The nanobody in this study covers a face of a DUF2147 domain-containing protein from Paracoccaceae, formed by several strands, a short helix and a neighbouring loop. Nonpolar and aromatic side chains lie there among a few charged ones. All structures are computed, and every statement about binding is a prediction drawn from a modelled interface rather than a measurement.

Target sequence: MVFRPYLFAAVLISASVAALSAQADPIQGTWQVEPDHKGQVGQVVIRRCGESFCGRVVKVHDSTGKSVVTRSMGRDLFWGLKAKGNGRYEGGRVWVPLYDREYDAKAQLRGDRLRVLGCIGPLCDGQTWFRSR

Starting nanobody: QVQLVESGGGLVQAGGSLRLSCAASGSIFGIARMGWYRQAPGKQRELVAAITDGGSTNYADSVKGRFTLSRDNAKNTVYLQMNSLKPEDTAVYYCNVQGWGQYWGQGTQVTVSS

The predicted pose of the binder on its target:
């Protein structure tokens, strides 16, 4: 009489982790910035940057439509924004070229409009950007 | 949020003078540019005069030499002195301020009778 030792089959619970497709957040894309006080108009590309979103100036035109190079060109205007649901983004920083200063950043997305805010404590102000086609 | 208080409009005879003022409050970033636009009935809004926080001015050709814009940075207030007024100066005058965002006043009527 020979007892064979039991094979311990470890039942691995195969959780079928459906591969999460890379989630494209609706904030991502190209945005038209409001004309500044000199009439210069920028375009910002918003992309995922680690666990957050950042926005980089990729193009600037003057009031006559000519391309210009500004100190904002190729720089992140904002970074560290995190989605909070319902189109809200918070927890970031924004660099405002006009004042050469950083502020706490928030954003509110509604369709093809993005309100981008700089804040000092509870007081906020900023611009509305429009999605480029 | 920036709030604007406009004053100084009214009715005046040709050749007369008016002084408009606009006080801005609630700016958290500062105000880079302040000024006045006007809109006559059936016409597009047009720049009248603007001044930067550094004192650089811009005037419409039609008002050069007659209108003077000045700015009190401590009060965030802009003043438009309008001299030698003409019937064609009749319009609603709108205060405009721009920092990072842009803001408009409610408008004040200026009427110049001949």
């Amino acid at each position: 009489m020979v007892f064979r030792p039991y094979l311990f089959a470890a039942v691995l619970i195969s959780a079928s982790v459906a591969a999460l497709s890379a989630q494209a957040d609706p904030i991502q894309g190209t945005w038209q910035v409001e004309p500044d006080h000199k009439g210069q108009v920028g375009q910002v590309v918003i992309r995922r940057c680690g666990e957050s979103f950042c926005g980089r100036v990729v193009k600037v035109h003057d009031s006559t439509g000519k391309s210009v190079v500004t100190r904002s060109m190729g720089r992140d205007l904002f970074w560290g924004l995190k989605a909070k649901g319902n189109g809200r983004y918070e927890g970031g920083r924004v660099w405002v070229p006009l004042y050469d200063r950083e502020y706490d950043a928030k954003a509110q997305l509604r369709g093809d409009r993005l309100r981008v805010l700089g804040c000092i404590g509870p007081l906020c102000d900023g611009q509305t950007w429009f999605r480029s086609r | 949020q920036v709030q604007l208080v406009e004053s100084g409009g009214g009715l005046v005879q040709a050749g007369g003078s008016l002084r408009l003022s606009c006080a801005a409050s609630g700016s958290i970033f500062g105000i880079a540019r302040m000024g006045w636009y006007r809109q006559a009935p059936g016409k597009q809004r047009e720049l009248v005069a603007a001044i930067t926080d550094g004192g650089s001015t811009n005037y419409a050709d039609s008002v050069k030499g007659r209108f003077t814009l000045s700015r009190d940075n401590a009060k965030n207030t802009v003043y438009l002195q309008m001299n030698s007024l003409k019937p064609e100066d009749t319009a609603v005058y709108y205060c405009n301020v721009q920092g990072w965002g842009q803001y408009w006043g409610q408008g004040t009527q200026v009427t110049v009778s001949s």

Residues are numbered sequentially along each chain, not by an antibody scheme. Each step edits the baseline, the best design so far. Initially, the binder's CDR1 loop lies against target Tyr99 and Leu123 to Asp125, while Trp100 in CDR3 rests on the strands.

## Step 1: I28A and Q98N

With I28A in CDR1 and Q98N in CDR3, the binder is predicted to perform on a par with the baseline. Ala28 still touches target Leu123 and Cys124 but no longer Asp125. Asn98 stays against target His37 but loses the hydrogen bond to the Pro35 backbone. New hydrogen bonds from CDR3 to target Asp125 and Arg115 may offset these losses. Neither edit is kept.

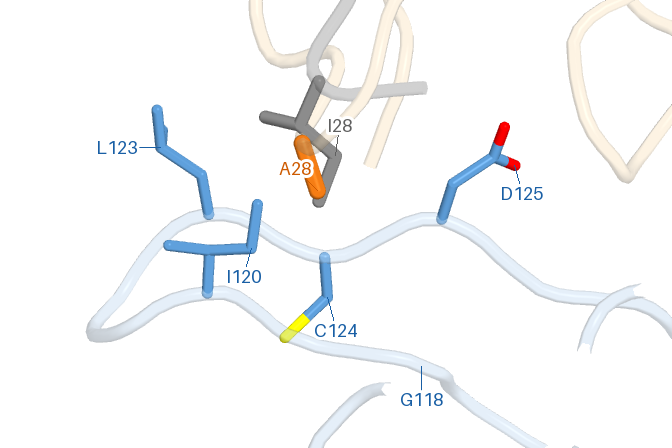
I28A near target Ile120, Leu123, Cys124 and Asp125, with the old side chain gray, the new one orange and target residues blue. Here and below, any dashes link polar atoms that lie close in one sampled model; the text counts only contacts that most of the models share.

## Step 2: W100Q

For predicted binding, W100Q in CDR3 is very harmful. The tryptophan lies across target Val94, Val96, Val116 to Gly118 and Asp125 to Gln127, whereas the glutamine variant cannot be placed reliably. A smaller, polar side chain probably covers this largely nonpolar patch poorly. Trp100 stays.

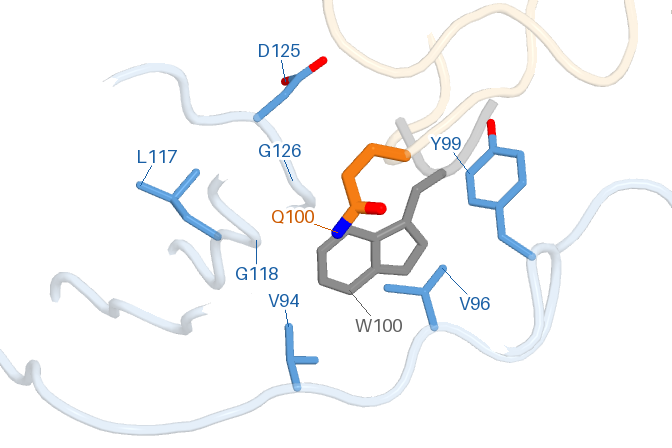
W100Q beside target Val94, Val96, Leu117 and Gly118.

## Step 3: W100Y

Carrying W100Y, the binder is expected to attach far less firmly. Again no dependable model of the complex emerges. Tyrosine is aromatic, but its single ring presumably cannot span the surface that tryptophan's fused rings cover. The baseline is unchanged.

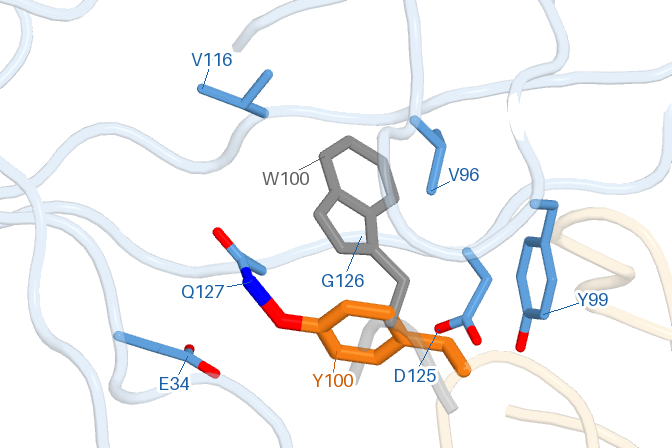
W100Y beside target Val96, Val116 and Gln127.

## Step 4: I28P

Compared with the baseline, the I28P variant has far better computed binding. Proline retains isoleucine's contacts with target Leu123, Cys124 and Asp125 and adds Ile120. In CDR3, the backbones of Trp100 and Gly101 gain hydrogen bonds to target Asp125, and Gly101 also bonds to the Gly126 backbone. Binder Ala32 and Arg33 lose their respective contacts with target Leu98 and His37. The compact ring may suit this nonpolar spot while stiffening CDR1. I28P joins the baseline.

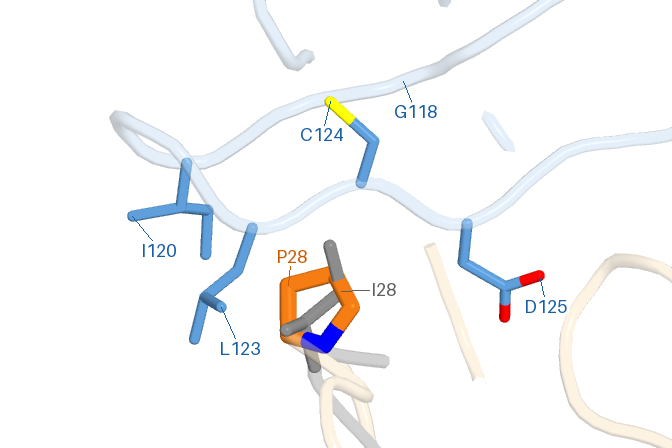
I28P beside target Ile120, Leu123, Cys124 and Asp125.

## Step 5: G99D

The G99D form is predicted to perform far worse than the baseline. Gly99 in CDR3 only grazes target Leu98, Tyr99 and Asp125, and with aspartate the binder finds no convincing placement. The new carboxylate could crowd this space or repel Asp125. The edit is discarded.

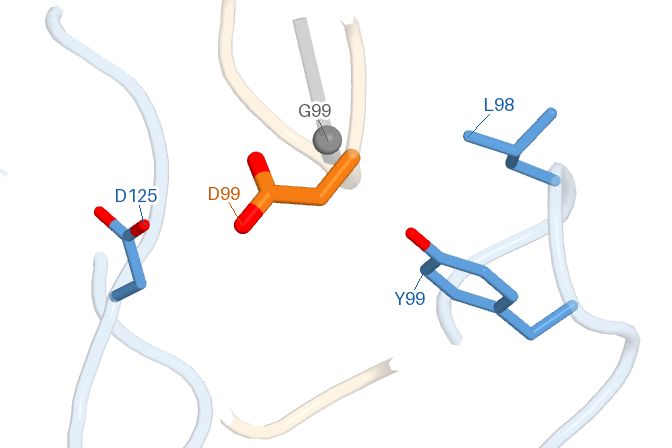
G99D near target Leu98, Tyr99 and Asp125.

## Step 6: W100Y with Pro28

In this background, W100Y is harmful to modelled binding. Tyrosine preserves the backbone hydrogen bonds to target Asp125 and Gln127 and still touches Val96, but loses Val94, Val116 and Leu117. Binder Gly101 also loses its bond to target Gly126. New contacts with target Leu98 and Asp36 apparently do not repay the reduced nonpolar coverage, and tryptophan is retained.

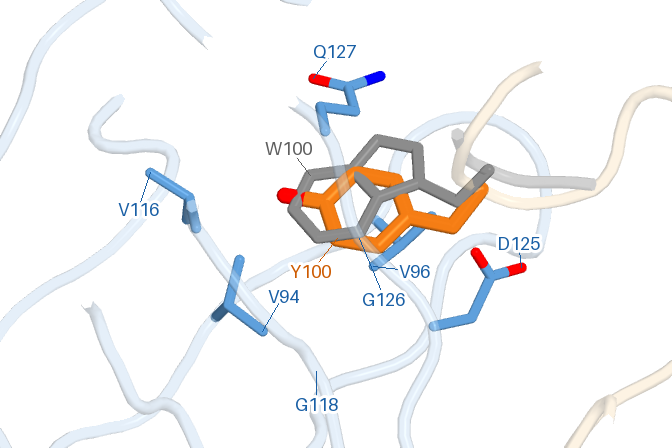
W100Y on the Pro28 baseline, beside target Val94, Val96 and Val116.

## Step 7: G30R and W100V

Carrying G30R in CDR1 and W100V, the binder is expected to hold less firmly. Arg30 keeps the backbone hydrogen bond to target Tyr99 and adds packing against it. Val100 touches target Tyr99, Asp125 and Gly126 but none of the three valines that tryptophan covers. Target Asp125 gains a bond from binder Ser27 while losing its contacts with Pro28 and Gly101. The smaller residue at 100 is a likely cause, although the edits are not separated. Both are dropped.

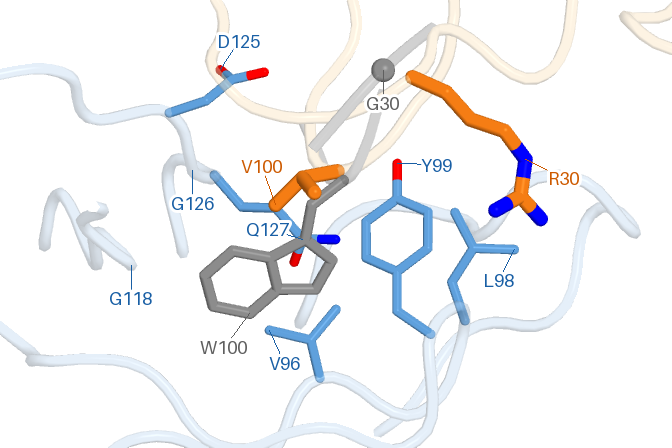
G30R and W100V near target Val96, Tyr99 and Asp125.

## Step 8: P28A and W100F

Set against the baseline, the variant with P28A and W100F has far worse predicted binding. Its position on the target is uncertain, so new contacts cannot be assigned. Both edits shrink residues with broad contacts, Pro28 around target Ile120 and Trp100 over the valines, and either could contribute. Neither is adopted.

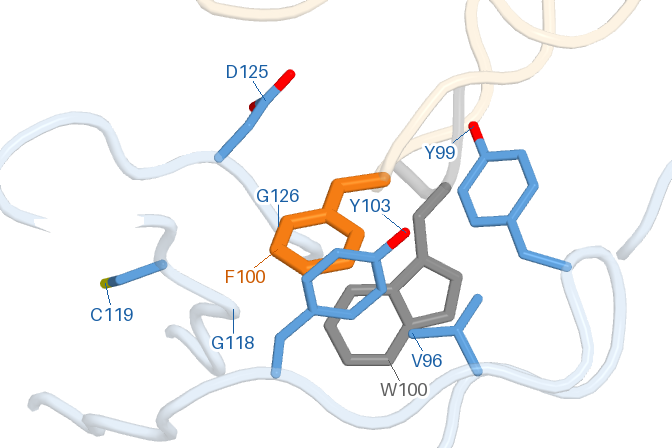
W100F near target Val96, Gly118 and Asp125.

## Step 9: S27I and Y103W

With S27I in CDR1 and Y103W in CDR3, the binder performs far worse in the calculations, which give no trustworthy complex. Ser27 merely brushes target Leu123. Binder Tyr103, by contrast, hydrogen bonds to target Arg115, Asp125 and the Gly126 backbone, a network that tryptophan might disrupt. The pair does not reveal which edit matters, and the baseline stands.

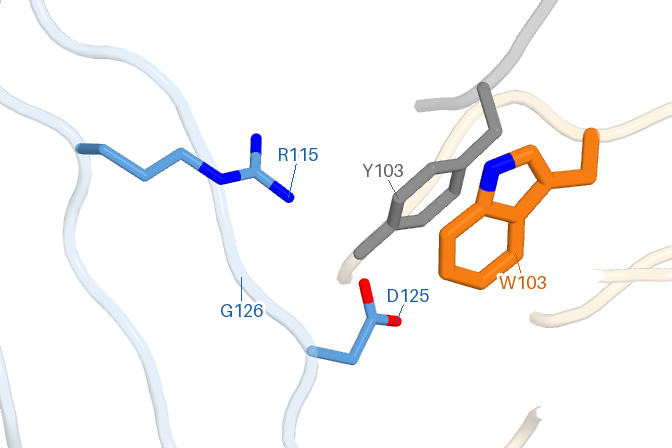
Y103W beside target Arg115, Asp125 and Gly126.

## Step 10: F29S and G30S

For predicted binding, F29S and G30S in CDR1 are together beneficial. Ser29 gives up phenylalanine's contacts with target Gly118, Ile120 and Asp125, but stays against target Tyr99 and Tyr103 and hydrogen bonds to the latter. Ser30 preserves the backbone bond to target Tyr99. Binder Pro28 now reaches target Tyr103, and Ala32 regains Leu98. Less bulk may let the loop settle more closely, though neither edit can be credited alone. Both enter the baseline.

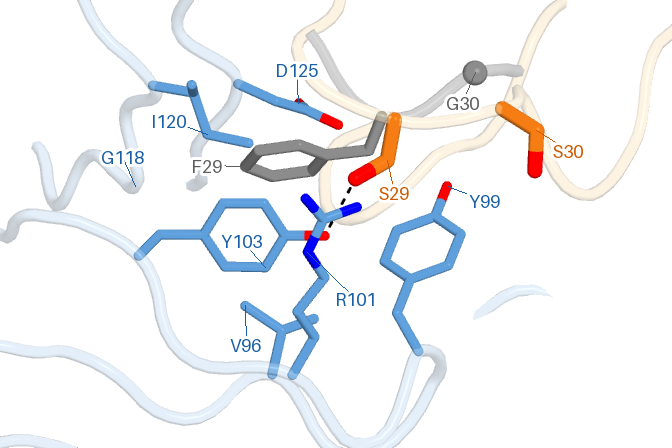
F29S and G30S near target Tyr99, Tyr103 and Ile120.

## Step 11: Y103W

Carrying Y103W alone, the binder is expected to attach far less firmly, and its placement is unreliable. Binder Tyr103 packs against target Asp125 and hydrogen bonds to both that residue and the Gly126 backbone. Tryptophan is bulkier and lacks the hydroxyl, so it probably cannot reproduce this arrangement, which could also explain step 9. Tyrosine stays.

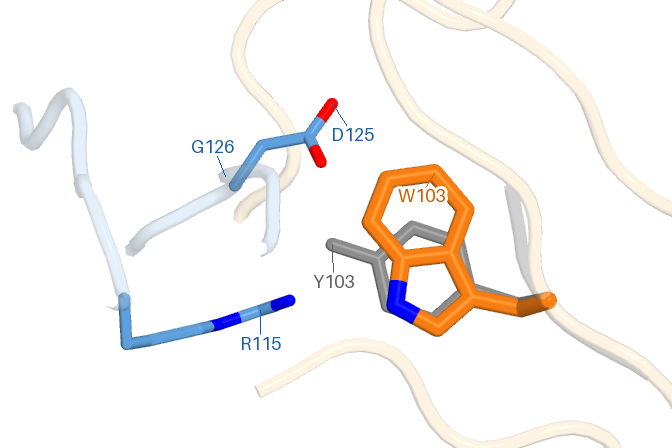
Y103W laid onto the earlier design's pose, beside target Arg115, Asp125 and Gly126.

## Step 12: G101S

Judged against the baseline, the G101S variant has far worse computed binding. This CDR3 position trades its backbone hydrogen bond to target Asp125 for a bond to Glu34, and framework Gln1 loses its bond to target Arg115. Glycine may permit a backbone shape that serine disfavors. The edit is rejected.

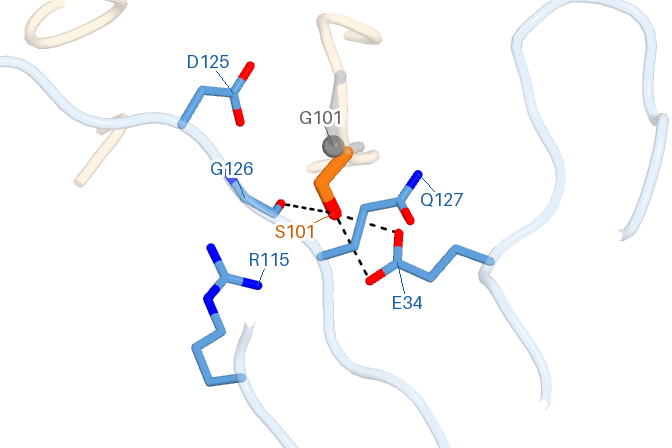
G101S near target Glu34, Arg115 and Asp125.

## Step 13: G26E and G99S

The form with G26E in CDR1 and G99S is predicted to perform far worse, with no well-defined binding arrangement. Both glycines touch the target only lightly, Gly26 at Leu123 and Cys124, and Gly99 at Leu98, Tyr99 and Asp125. Polar side chains may be awkward there, but the contacts identify no cause. Neither edit is kept.

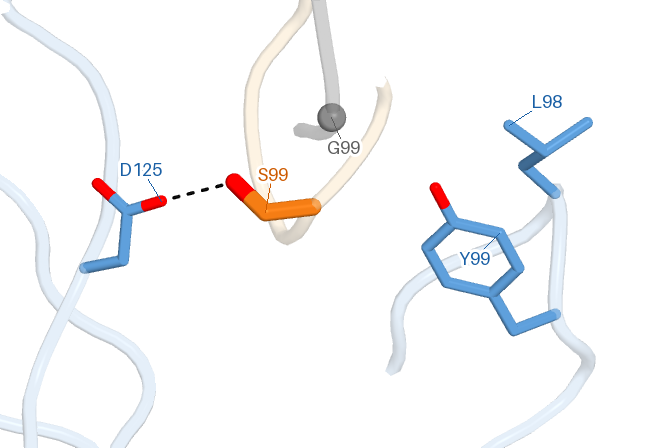
G99S near target Leu98, Tyr99 and Asp125.

## Step 14: G99A and Q102S

For modelled binding, G99A and Q102S in CDR3 are jointly beneficial. Ala99 skims the same target residues as glycine, and Ser102, like glutamine, scarcely reaches target Glu34. The contacts therefore do not explain the gain. A methyl group at 99 is at least tolerated, and both edits are carried forward.

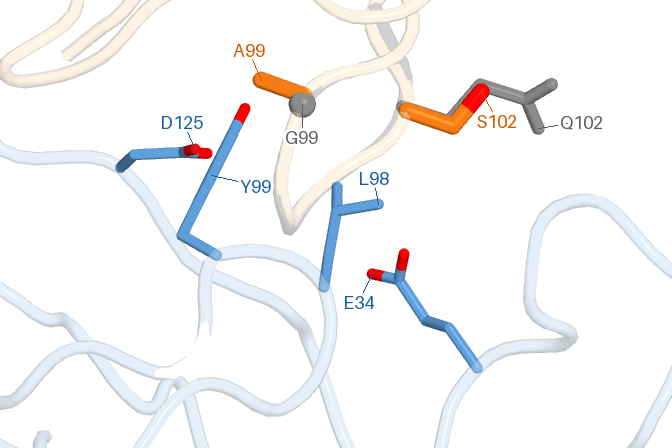
G99A and Q102S near target Glu34, Leu98, Tyr99 and Asp125.

## Step 15: P28L

Carrying P28L, the binder is expected to attach far less firmly. Leucine touches the same target residues as proline, but binder Ser29 loses both its packing and its hydrogen bond with target Tyr103. This suggests that proline helps by shaping the loop as well as by supplying nonpolar surface. Pro28 is retained.

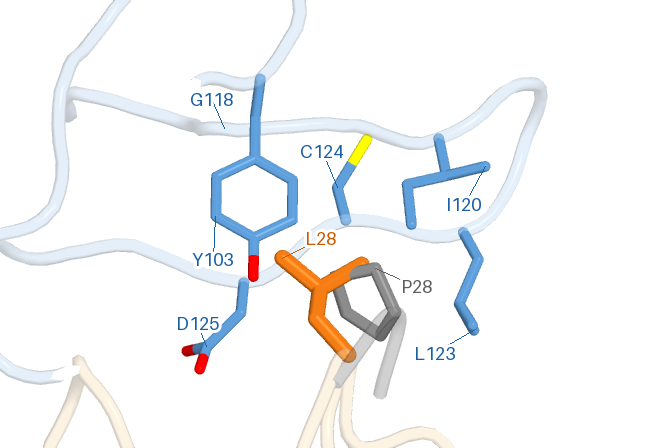
P28L beside target Tyr103, Ile120 and Leu123.

## The resulting design

The best design comes from step 14 and carries I28P, F29S, G30S, G99A and Q102S. Its interface is modelled with confidence, and its predicted binding is far better than that of the starting nanobody.

Final nanobody: QVQLVESGGGLVQAGGSLRLSCAASGSPSSIARMGWYRQAPGKQRELVAAITDGGSTNYADSVKGRFTLSRDNAKNTVYLQMNSLKPEDTAVYYCNVQAWGSYWGQGTQVTVSS

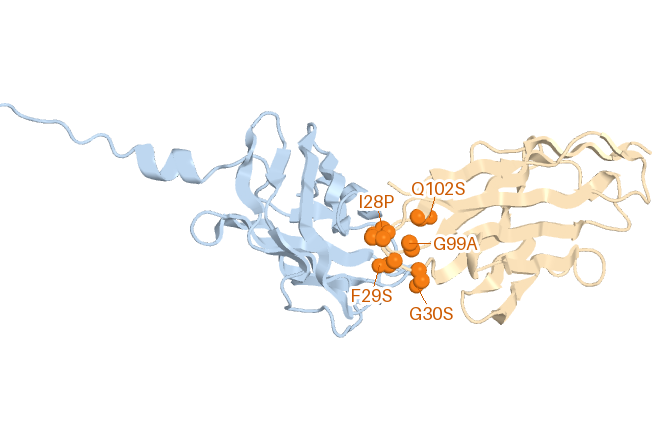
The whole final complex, with the target pale blue, the binder pale orange and side chains that differ from the start as orange spheres.

The predictions favor a broad tryptophan at binder position 100, covering target Val94, Val96, Val116 and Leu117. Around target Asp125, they favor glycine at 101 and tyrosine at 103, whose hydrogen bonds join those of the Trp100 backbone. In CDR1, they favor proline at 28 against target Ile120 and Leu123, followed by two small serines, tested only together, that meet target Tyr99 and Tyr103. Position 99 appears to suit glycine or alanine, the latter tested only with Ser102. They weigh against smaller residues at 100, aspartate at 99, serine at 101, tryptophan at 103 and leucine in place of Pro28.